# Fitting a nanobody to a Bacillaceae SCP2 domain

The site on this SCP2 domain-containing protein from Bacillaceae posed a mixed chemical problem. Its strands offered small and hydrophobic side chains, while the surrounding loops were rich in acidic residues. A binder had to cover the former without stranding the charges of the latter away from water.

Target sequence: MHKQLSMIQEACQERTHLHSILPADPVGVLLEDEHEHWLLTISKEGVVFSNEDFQPWQLKVSAKEGNMAQCLAGEQRLFLYNRMGKLDISGLYRLQLWFESLLWLCREYD

Starting nanobody (VHH) sequence: EVQLVESGGGLVQAGGSLRLSCVASGIGASLKFMAWYRQPPGNERDWVATIFGSTTQYADSVKGRFTVSRDNAKNTLYLQMNSLEPEDTATYYCWDQIKKIWGQGTLVTVSS

This is the structural model for those sequences.
């Protein structure tokens, strides 16, 4: 999971067109697979992630490692994986749509 | 390397106030993304407050009583604690979210 989170962090720092969708108030996304838990915190002031944070989150995504890796890479839509039962997501619907858009915009092109 | 040192803890009566300090030192020290946690005796560490750039957030149990602030000139993070209650008794830690380091802690005891 660390690799995918690093790619998201770098994309948010480097891709200026993402800045318009980064929130002013931080959004915490809790990410769980069968091995680990990570908190990803995203705002226009920065993006950090840690497996030692116990802060509240606004969005939670749970999936098996393979499904999680594809979702975090922006290769698959969260909504589709949730409908297929490959991913659990909880939080405000507008945050779910926002996070799906963010992951798509952070995707790697080679 | 960065070090965090908390201070300002002590014994205080219920209803009283304390201000905790967390001094960051070392090459690359920064206070941009910081948090306060507390560990009550015999319990796990609980989140208290976060400063994330220009934004602050608080646990419901301390909202309105505690204020986190930062003085970049002194490399110091503060936690102003007002209207203290016995359940606020804990060891208080600062946490650097970037460097992923904890301070050593400072003990706060609130007597009834």
């Amino acid at each position: 999971m660390h690799k995918q989170l690093s790619m998201i962090q770098e994309a948010c720092q480097e891709r200026t067109h993402l800045h318009s969708i980064l929130p002013a108030d931080p959004v915490g996304v809790l990410l769980e697979d069968e091995h680990e838990h990570w908190l990803l915190t995203i705002s226009k002031e920065g993006v950090v992630f840690s497996n030692e944070d116990f802060q509240p989150w606004q969005l939670k995504v749970s999936a098996k490692e393979g499904n999680m890796a594809q979702c975090l890479a922006g290769e698959q839509r969260l909504f589709l994986y949730n409908r297929m039962g490959k991913l659990d997501i909880s939080g405000l619907y507008r945050l779910q749509l926002w996070f799906e858009s963010l992951l798509w915009l952070c995707r790697e092109y080679d | 390397e960065v070090q965090l040192v908390e201070s300002g803890g002590g014994l205080v009566q219920a209803g009283g106030s304390l201000r905790l300090s967390c001094v960051a030192s070392g090459i690359g020290a920064s206070l941009k993304f910081m948090a306060w946690y507390r560990q009550p005796p015999g319990n796990e560490r609980d989140w208290v407050a976060t400063i994330f750039g220009s934004t602050t957030q608080y646990a419901d149990s301390v909202k309105g009583r505690f204020t986190v602030s930062r003085d970049n000139a002194k490399n110091t993070l503060y936690l102003q604690m007002n209207s203290l209650e016995p359940e606020d008794t804990a060891t208080y830690y600062c946490w650097d979210q970037i460097k992923k380091i904890w301070g050593q802690g400072t003990l706060v005891t609130v007597s009834s």

Residues are numbered sequentially along each chain, without an antibody numbering scheme. All structures and effects on binding were computed from a model's assessment of the interface, and none was measured. Each trial mutated the working design, the best sequence up to that point.

## Trial 1: F33E

As long as F33E was included, the binder was predicted to fall far short of the working design. In CDR1, F33 had rested against target E45, G46 and V48, whereas the variant could not be placed reliably. Glutamate probably suited this spot poorly because it removed a hydrophobic ring and brought negative charge toward target E45. The mutation was dropped.

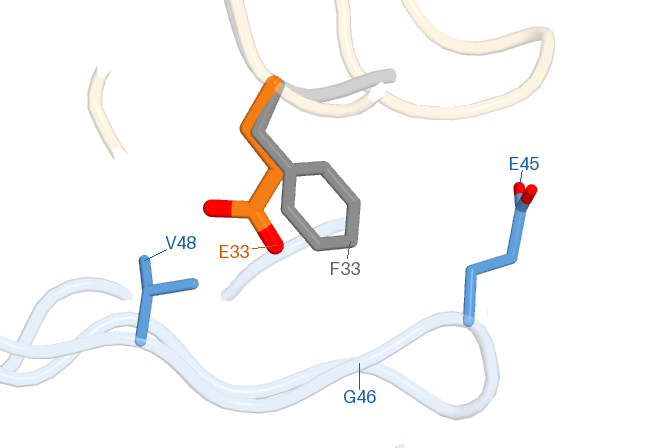
F33E is laid onto the earlier design's pose, with the old side chain gray, the new one orange, and target E45, G46 and V48 blue. Dashes in these pictures mark polar contacts in a single prediction; the text counts only contacts that most of the models share.

## Trial 2: F33L and T50K

Once F33L and T50K were in the sequence, predicted affinity was much lower. F33 had covered target E45, G46 and V48, and T50 in CDR2 had touched and hydrogen-bonded to target Q55. No dependable binding arrangement emerged for the variant. Leucine may have covered too little surface, or lysine may have been hard to bury, but the pairing left the cause open. Neither was kept.

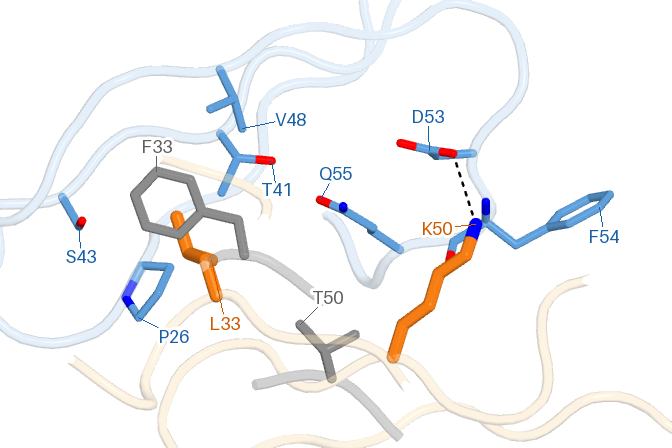
F33L and T50K are shown with target P26, T41, S43, V48, D53, F54 and Q55.

## Trial 3: F33L and T55R

With F33L and T55R in place, the binder underperformed the working design by a wide margin in the prediction. T55 in CDR2 had leaned on target P26, but the model could not settle on a position for this variant. Sharing F33L with the previous trial cast suspicion on the loss of the ring, although leucine was never tested alone. Both mutations were discarded.

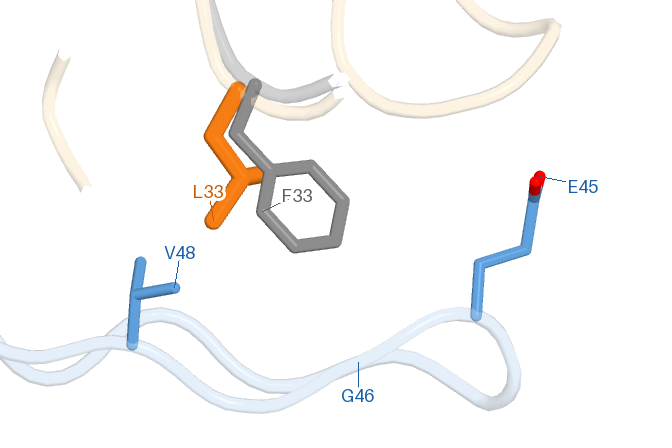
F33L is laid onto the earlier design's pose beside target E45, G46 and V48.

## Trial 4: T55K

T55K on the binder moved predicted binding up relative to the working design. Lysine preserved threonine's contact with target P26 and added a salt bridge to target D25. Its hydrocarbon stem and charged tip seemed well matched to a proline next to an aspartate. Elsewhere, binder K100 gained a hydrogen bond to the backbone of target F49. T55K joined the working design.

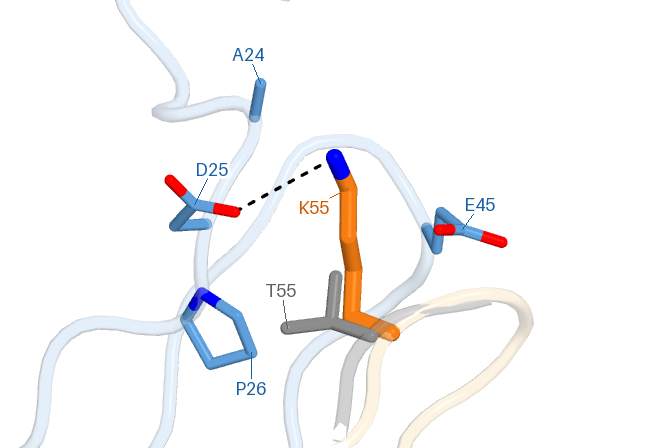
T55K is shown with target A24, D25, P26 and E45.

## Trial 5: K100Q

By the model's reckoning, the K100Q variant was a weaker binder than the working design. This CDR3 glutamine retained the hydrogen bond to the target F49 backbone and added contact with target S50. However, binder F33 lost touch with target G46, and framework W102 lost its hydrogen bond to target E52. Removing a positive charge near an acidic surface may have loosened the fit, so K100 stayed.

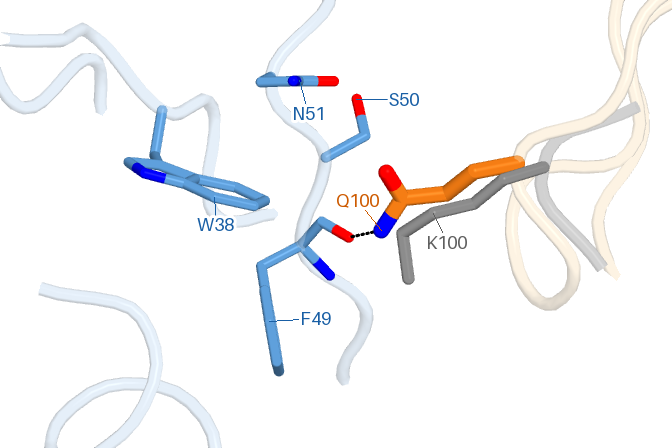
K100Q is shown with target W38, F49, S50 and N51.

## Trial 6: Q97L and I98T

As long as Q97L and I98T were included, the binder was expected to outbind the working design. In CDR3, leucine lay against target V48 as glutamine had, while position 98 only grazed that valine before and after. The contacts therefore did not explain the gain. Leucine was plausibly a better partner for a hydrophobic valine, but neither mutation was isolated. Both were carried forward.

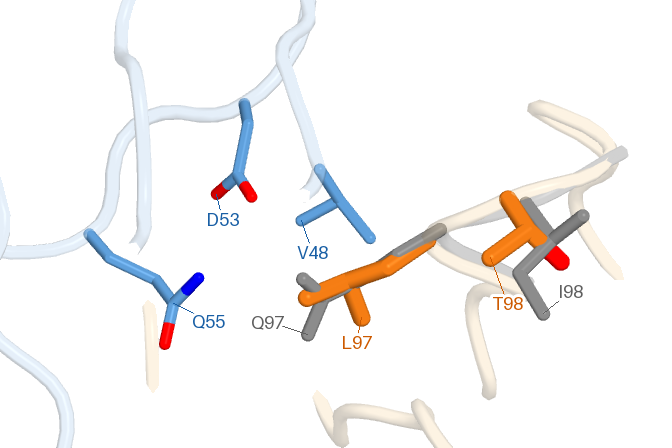
Q97L and I98T are shown with target V48, D53 and Q55.

## Trial 7: F33Y and K55M

Once F33Y and K55M were in the sequence, computed affinity fell sharply, and the variant's placement became uncertain. Methionine could not reproduce the salt bridge from K55 to target D25. Tyrosine added a hydroxyl where F33 had met target E45, G46 and V48, possibly crowding that patch. Earlier designs had docked without the salt bridge, which hinted at tyrosine without proving it responsible. Neither was retained.

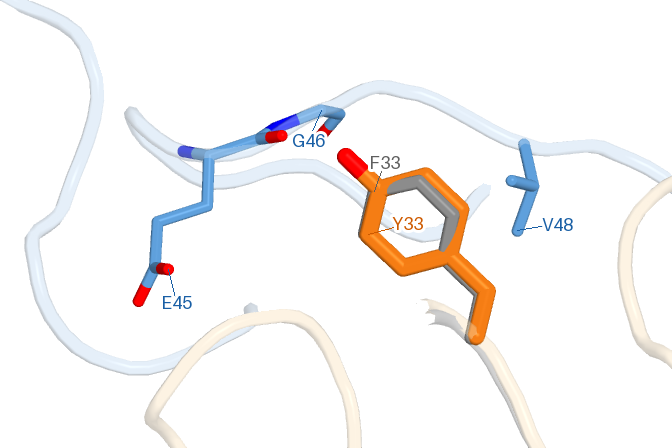
F33Y is laid onto the earlier design's pose beside target E45, G46 and V48.

## Trial 8: T50L

With T50L in place, the binder outperformed the working design in the model. Position 50 gave up its contact and hydrogen bond with target Q55 and instead nestled against target P26 and P56. Binder W95 in CDR3 gained contact and a hydrogen bond with target D53, while framework Y37 lost contact with target F54. Covering the nonpolar proline rings apparently outweighed the lost polar bond. T50L entered the working design.

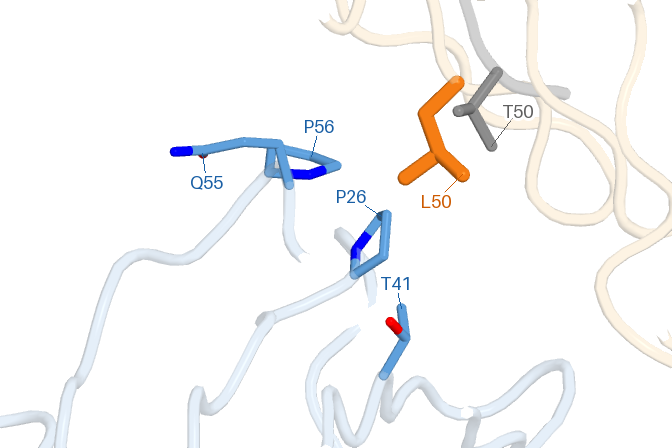
T50L is shown with target P26, T41, Q55 and P56.

## Trial 9: F52R

F52R on the binder sent predicted binding far below that of the working design. From CDR2, F52 had spanned target P26, T41, S43, G46 and V48, and with arginine no credible complex was found. That uncharged patch probably favored a flat ring and offered little compensation for burying a charge. F52 stayed.

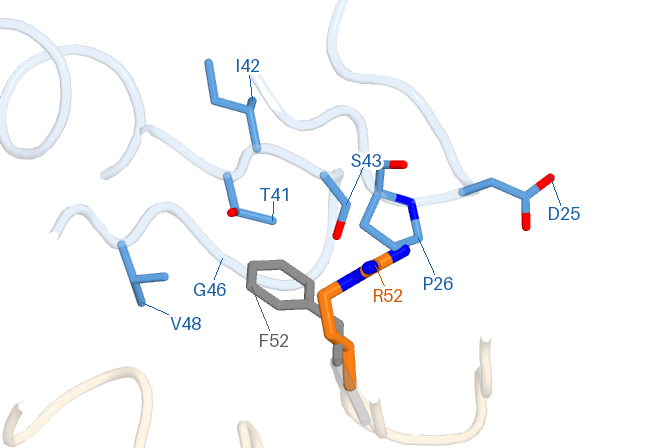
F52R is laid onto the earlier design's pose among target D25, P26, T41, I42, S43, G46 and V48.

## Trial 10: K32N

By the model's reckoning, the K32N variant bound about as well as the working design. K32 in CDR1 had hydrogen-bonded to the target E45 backbone in the starting design, but by now only brushed that residue. Asparagine made no lasting target contact, and binder F33 lost contact with target V48. Position 32 appeared to contribute little, and the working design was unchanged.

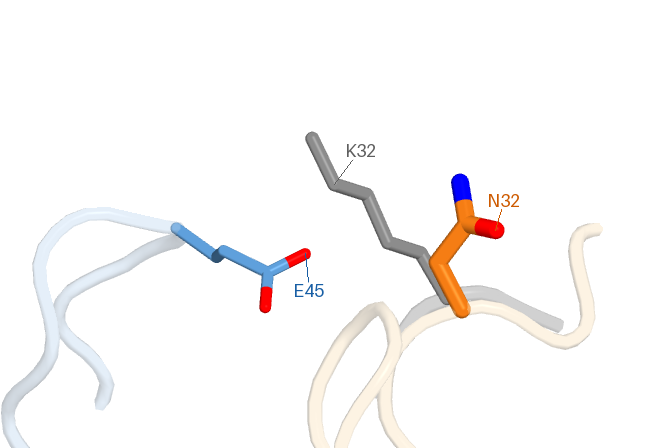
K32N is shown with target E45.

## Trial 11: F52L

As long as F52L was included, the binder was predicted to trail the working design by far. Leucine kept the position hydrophobic, yet the model again could not dock the binder with confidence. Taken with F52R, this suggested that covering target P26, T41, S43, G46 and V48 depended on the breadth and flatness of phenylalanine. The mutation was dropped.

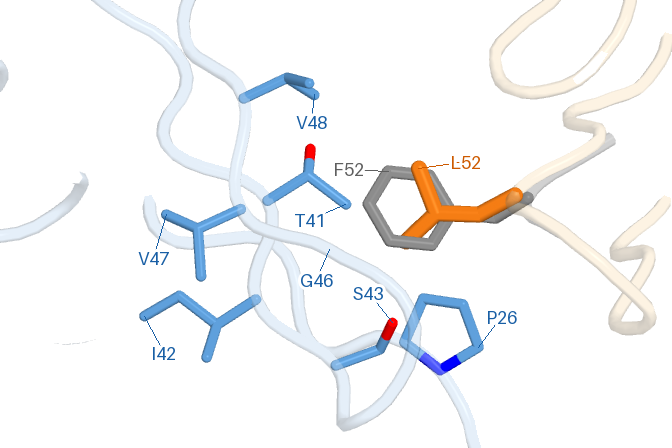
F52L is shown with target P26, T41, I42, S43, G46, V47 and V48.

## Trial 12: G53L

Once G53L was in the sequence, predicted affinity was much lower. The CDR2 glycine had only skimmed target E45, and leucine pressed against it. Meanwhile, binder F33 lost contact with that glutamate, and binder W95 lost its contact and hydrogen bond with target D53. Added bulk may have shifted the binder, or the loop may have needed glycine's backbone freedom. Glycine was retained.

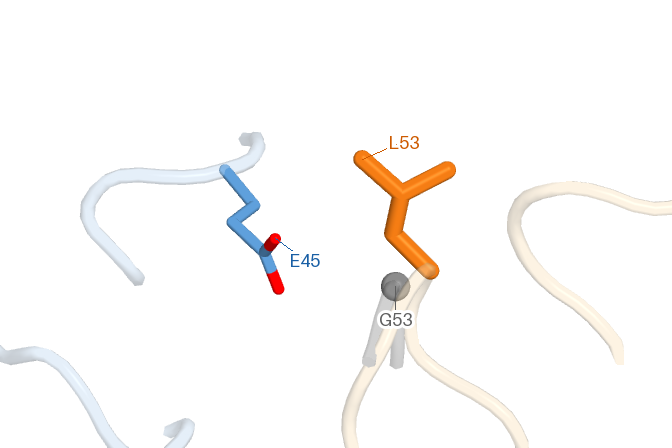
G53L is shown with target E45.

## Trial 13: S54G and L97A

With S54G and L97A in place, the binder was modelled as far weaker than the working design. S54 in CDR2 had formed hydrogen bonds with target E45, including through backbone, whereas glycine scarcely reached it. Alanine likewise kept only a glancing contact with target V48, where L97 had rested. Either loss could have mattered, and both mutations were discarded.

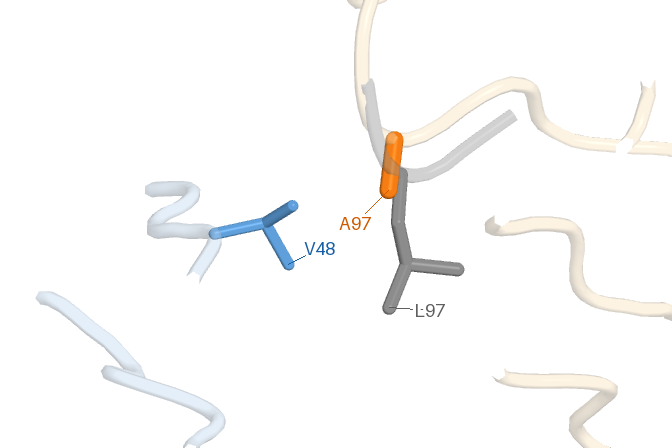
L97A is shown with target V48.

## Trial 14: K32M and L50F

K32M and L50F on the binder brought predicted binding down from the working design. Methionine lost lysine's faint contact with target E45. Phenylalanine kept target P26 but exchanged P56 for Q55. Binder Y37 regained target F54, while binder W102 lost its hydrogen bond to target E52. Since position 32 had tolerated asparagine, an oversized ring at 50 was the likelier, though unproven, cause. Neither was kept.

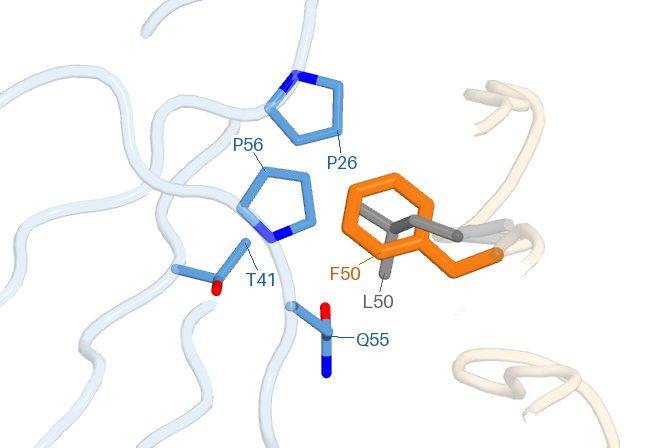
L50F is shown with target P26, T41, Q55 and P56.

## Trial 15: L50V and Q57R

By the model's reckoning, the variant carrying L50V and Q57R was weaker than the working design. Valine touched target Q55 instead of the prolines. In CDR2, arginine preserved glutamine's hydrogen bond to the target P26 backbone and also lay against that residue. Binder K32 regained its bond to the target E45 backbone, but target D53 lost its contact with binder Y37 and its hydrogen bond with binder W95. Valine may have been too short, although arginine's share was unknown. Both were dropped.

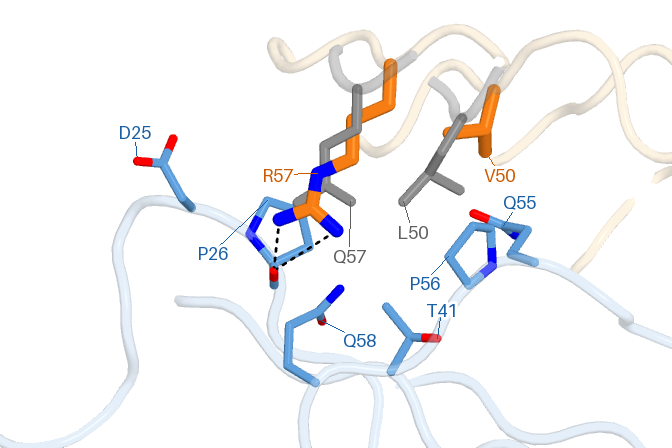
Q57R and L50V are shown with target D25, P26, T41, Q55, P56 and Q58.

## Trial 16: L97W

As long as L97W was included, the binder was expected to underperform the working design severely. Tryptophan still met target V48 and also reached target Q55, but nearby binder W95 lost its contact and hydrogen bond with target D53. The large ring probably disturbed its neighbor's fit, so L97 stayed.

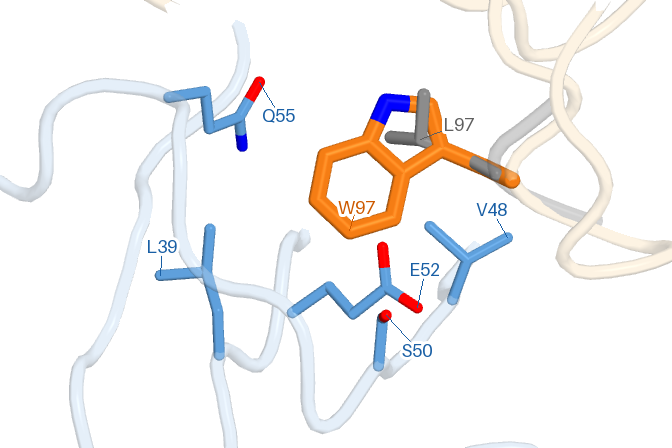
L97W is shown with target L39, V48, S50, E52 and Q55.

## What the target wanted from a binder

The best design came from trial 8 and carried T50L, T55K, Q97L and I98T. Its interface was confidently modelled, and its predicted binding was far better than the starting design's.

Final sequence: EVQLVESGGGLVQAGGSLRLSCVASGIGASLKFMAWYRQPPGNERDWVALIFGSKTQYADSVKGRFTVSRDNAKNTLYLQMNSLEPEDTATYYCWDLTKKIWGQGTLVTVSS

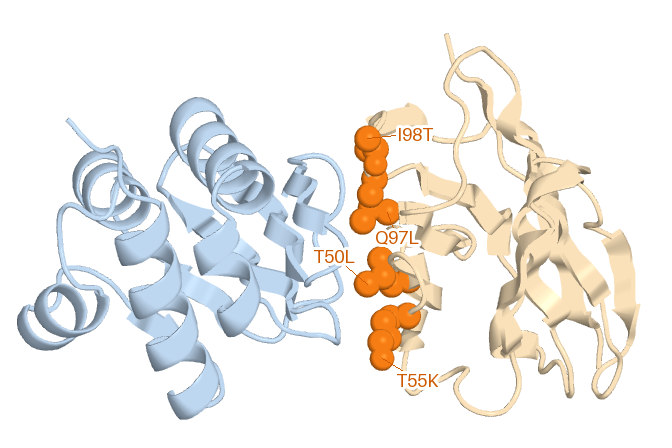
The final complex shows the target in pale blue and the binder in pale orange, with side chains that differ from the start as orange spheres.

The predictions favored phenylalanines at binder positions 33 and 52, over the patch around target G46 and V48. Medium-sized leucines suited position 50, against target P26 and P56, and apparently position 97, against target V48.

Around this core, they favored lysine at binder position 55 to pair with target D25, lysine at 100, and glycine at 53. Binder S54, Q57, W95 and W102 supplied hydrogen bonds to target E45, P26, D53 and E52, respectively, while framework Y37 and W47 met the target loop from D53 to P56. Their individual importance was not isolated.

The predictions argued against charge at binder positions 33 and 52, a smaller hydrophobe at 52, bulk at 53 and a large ring at 97. Extra contact at a mutated position was no benefit when it came with losses elsewhere in the interface.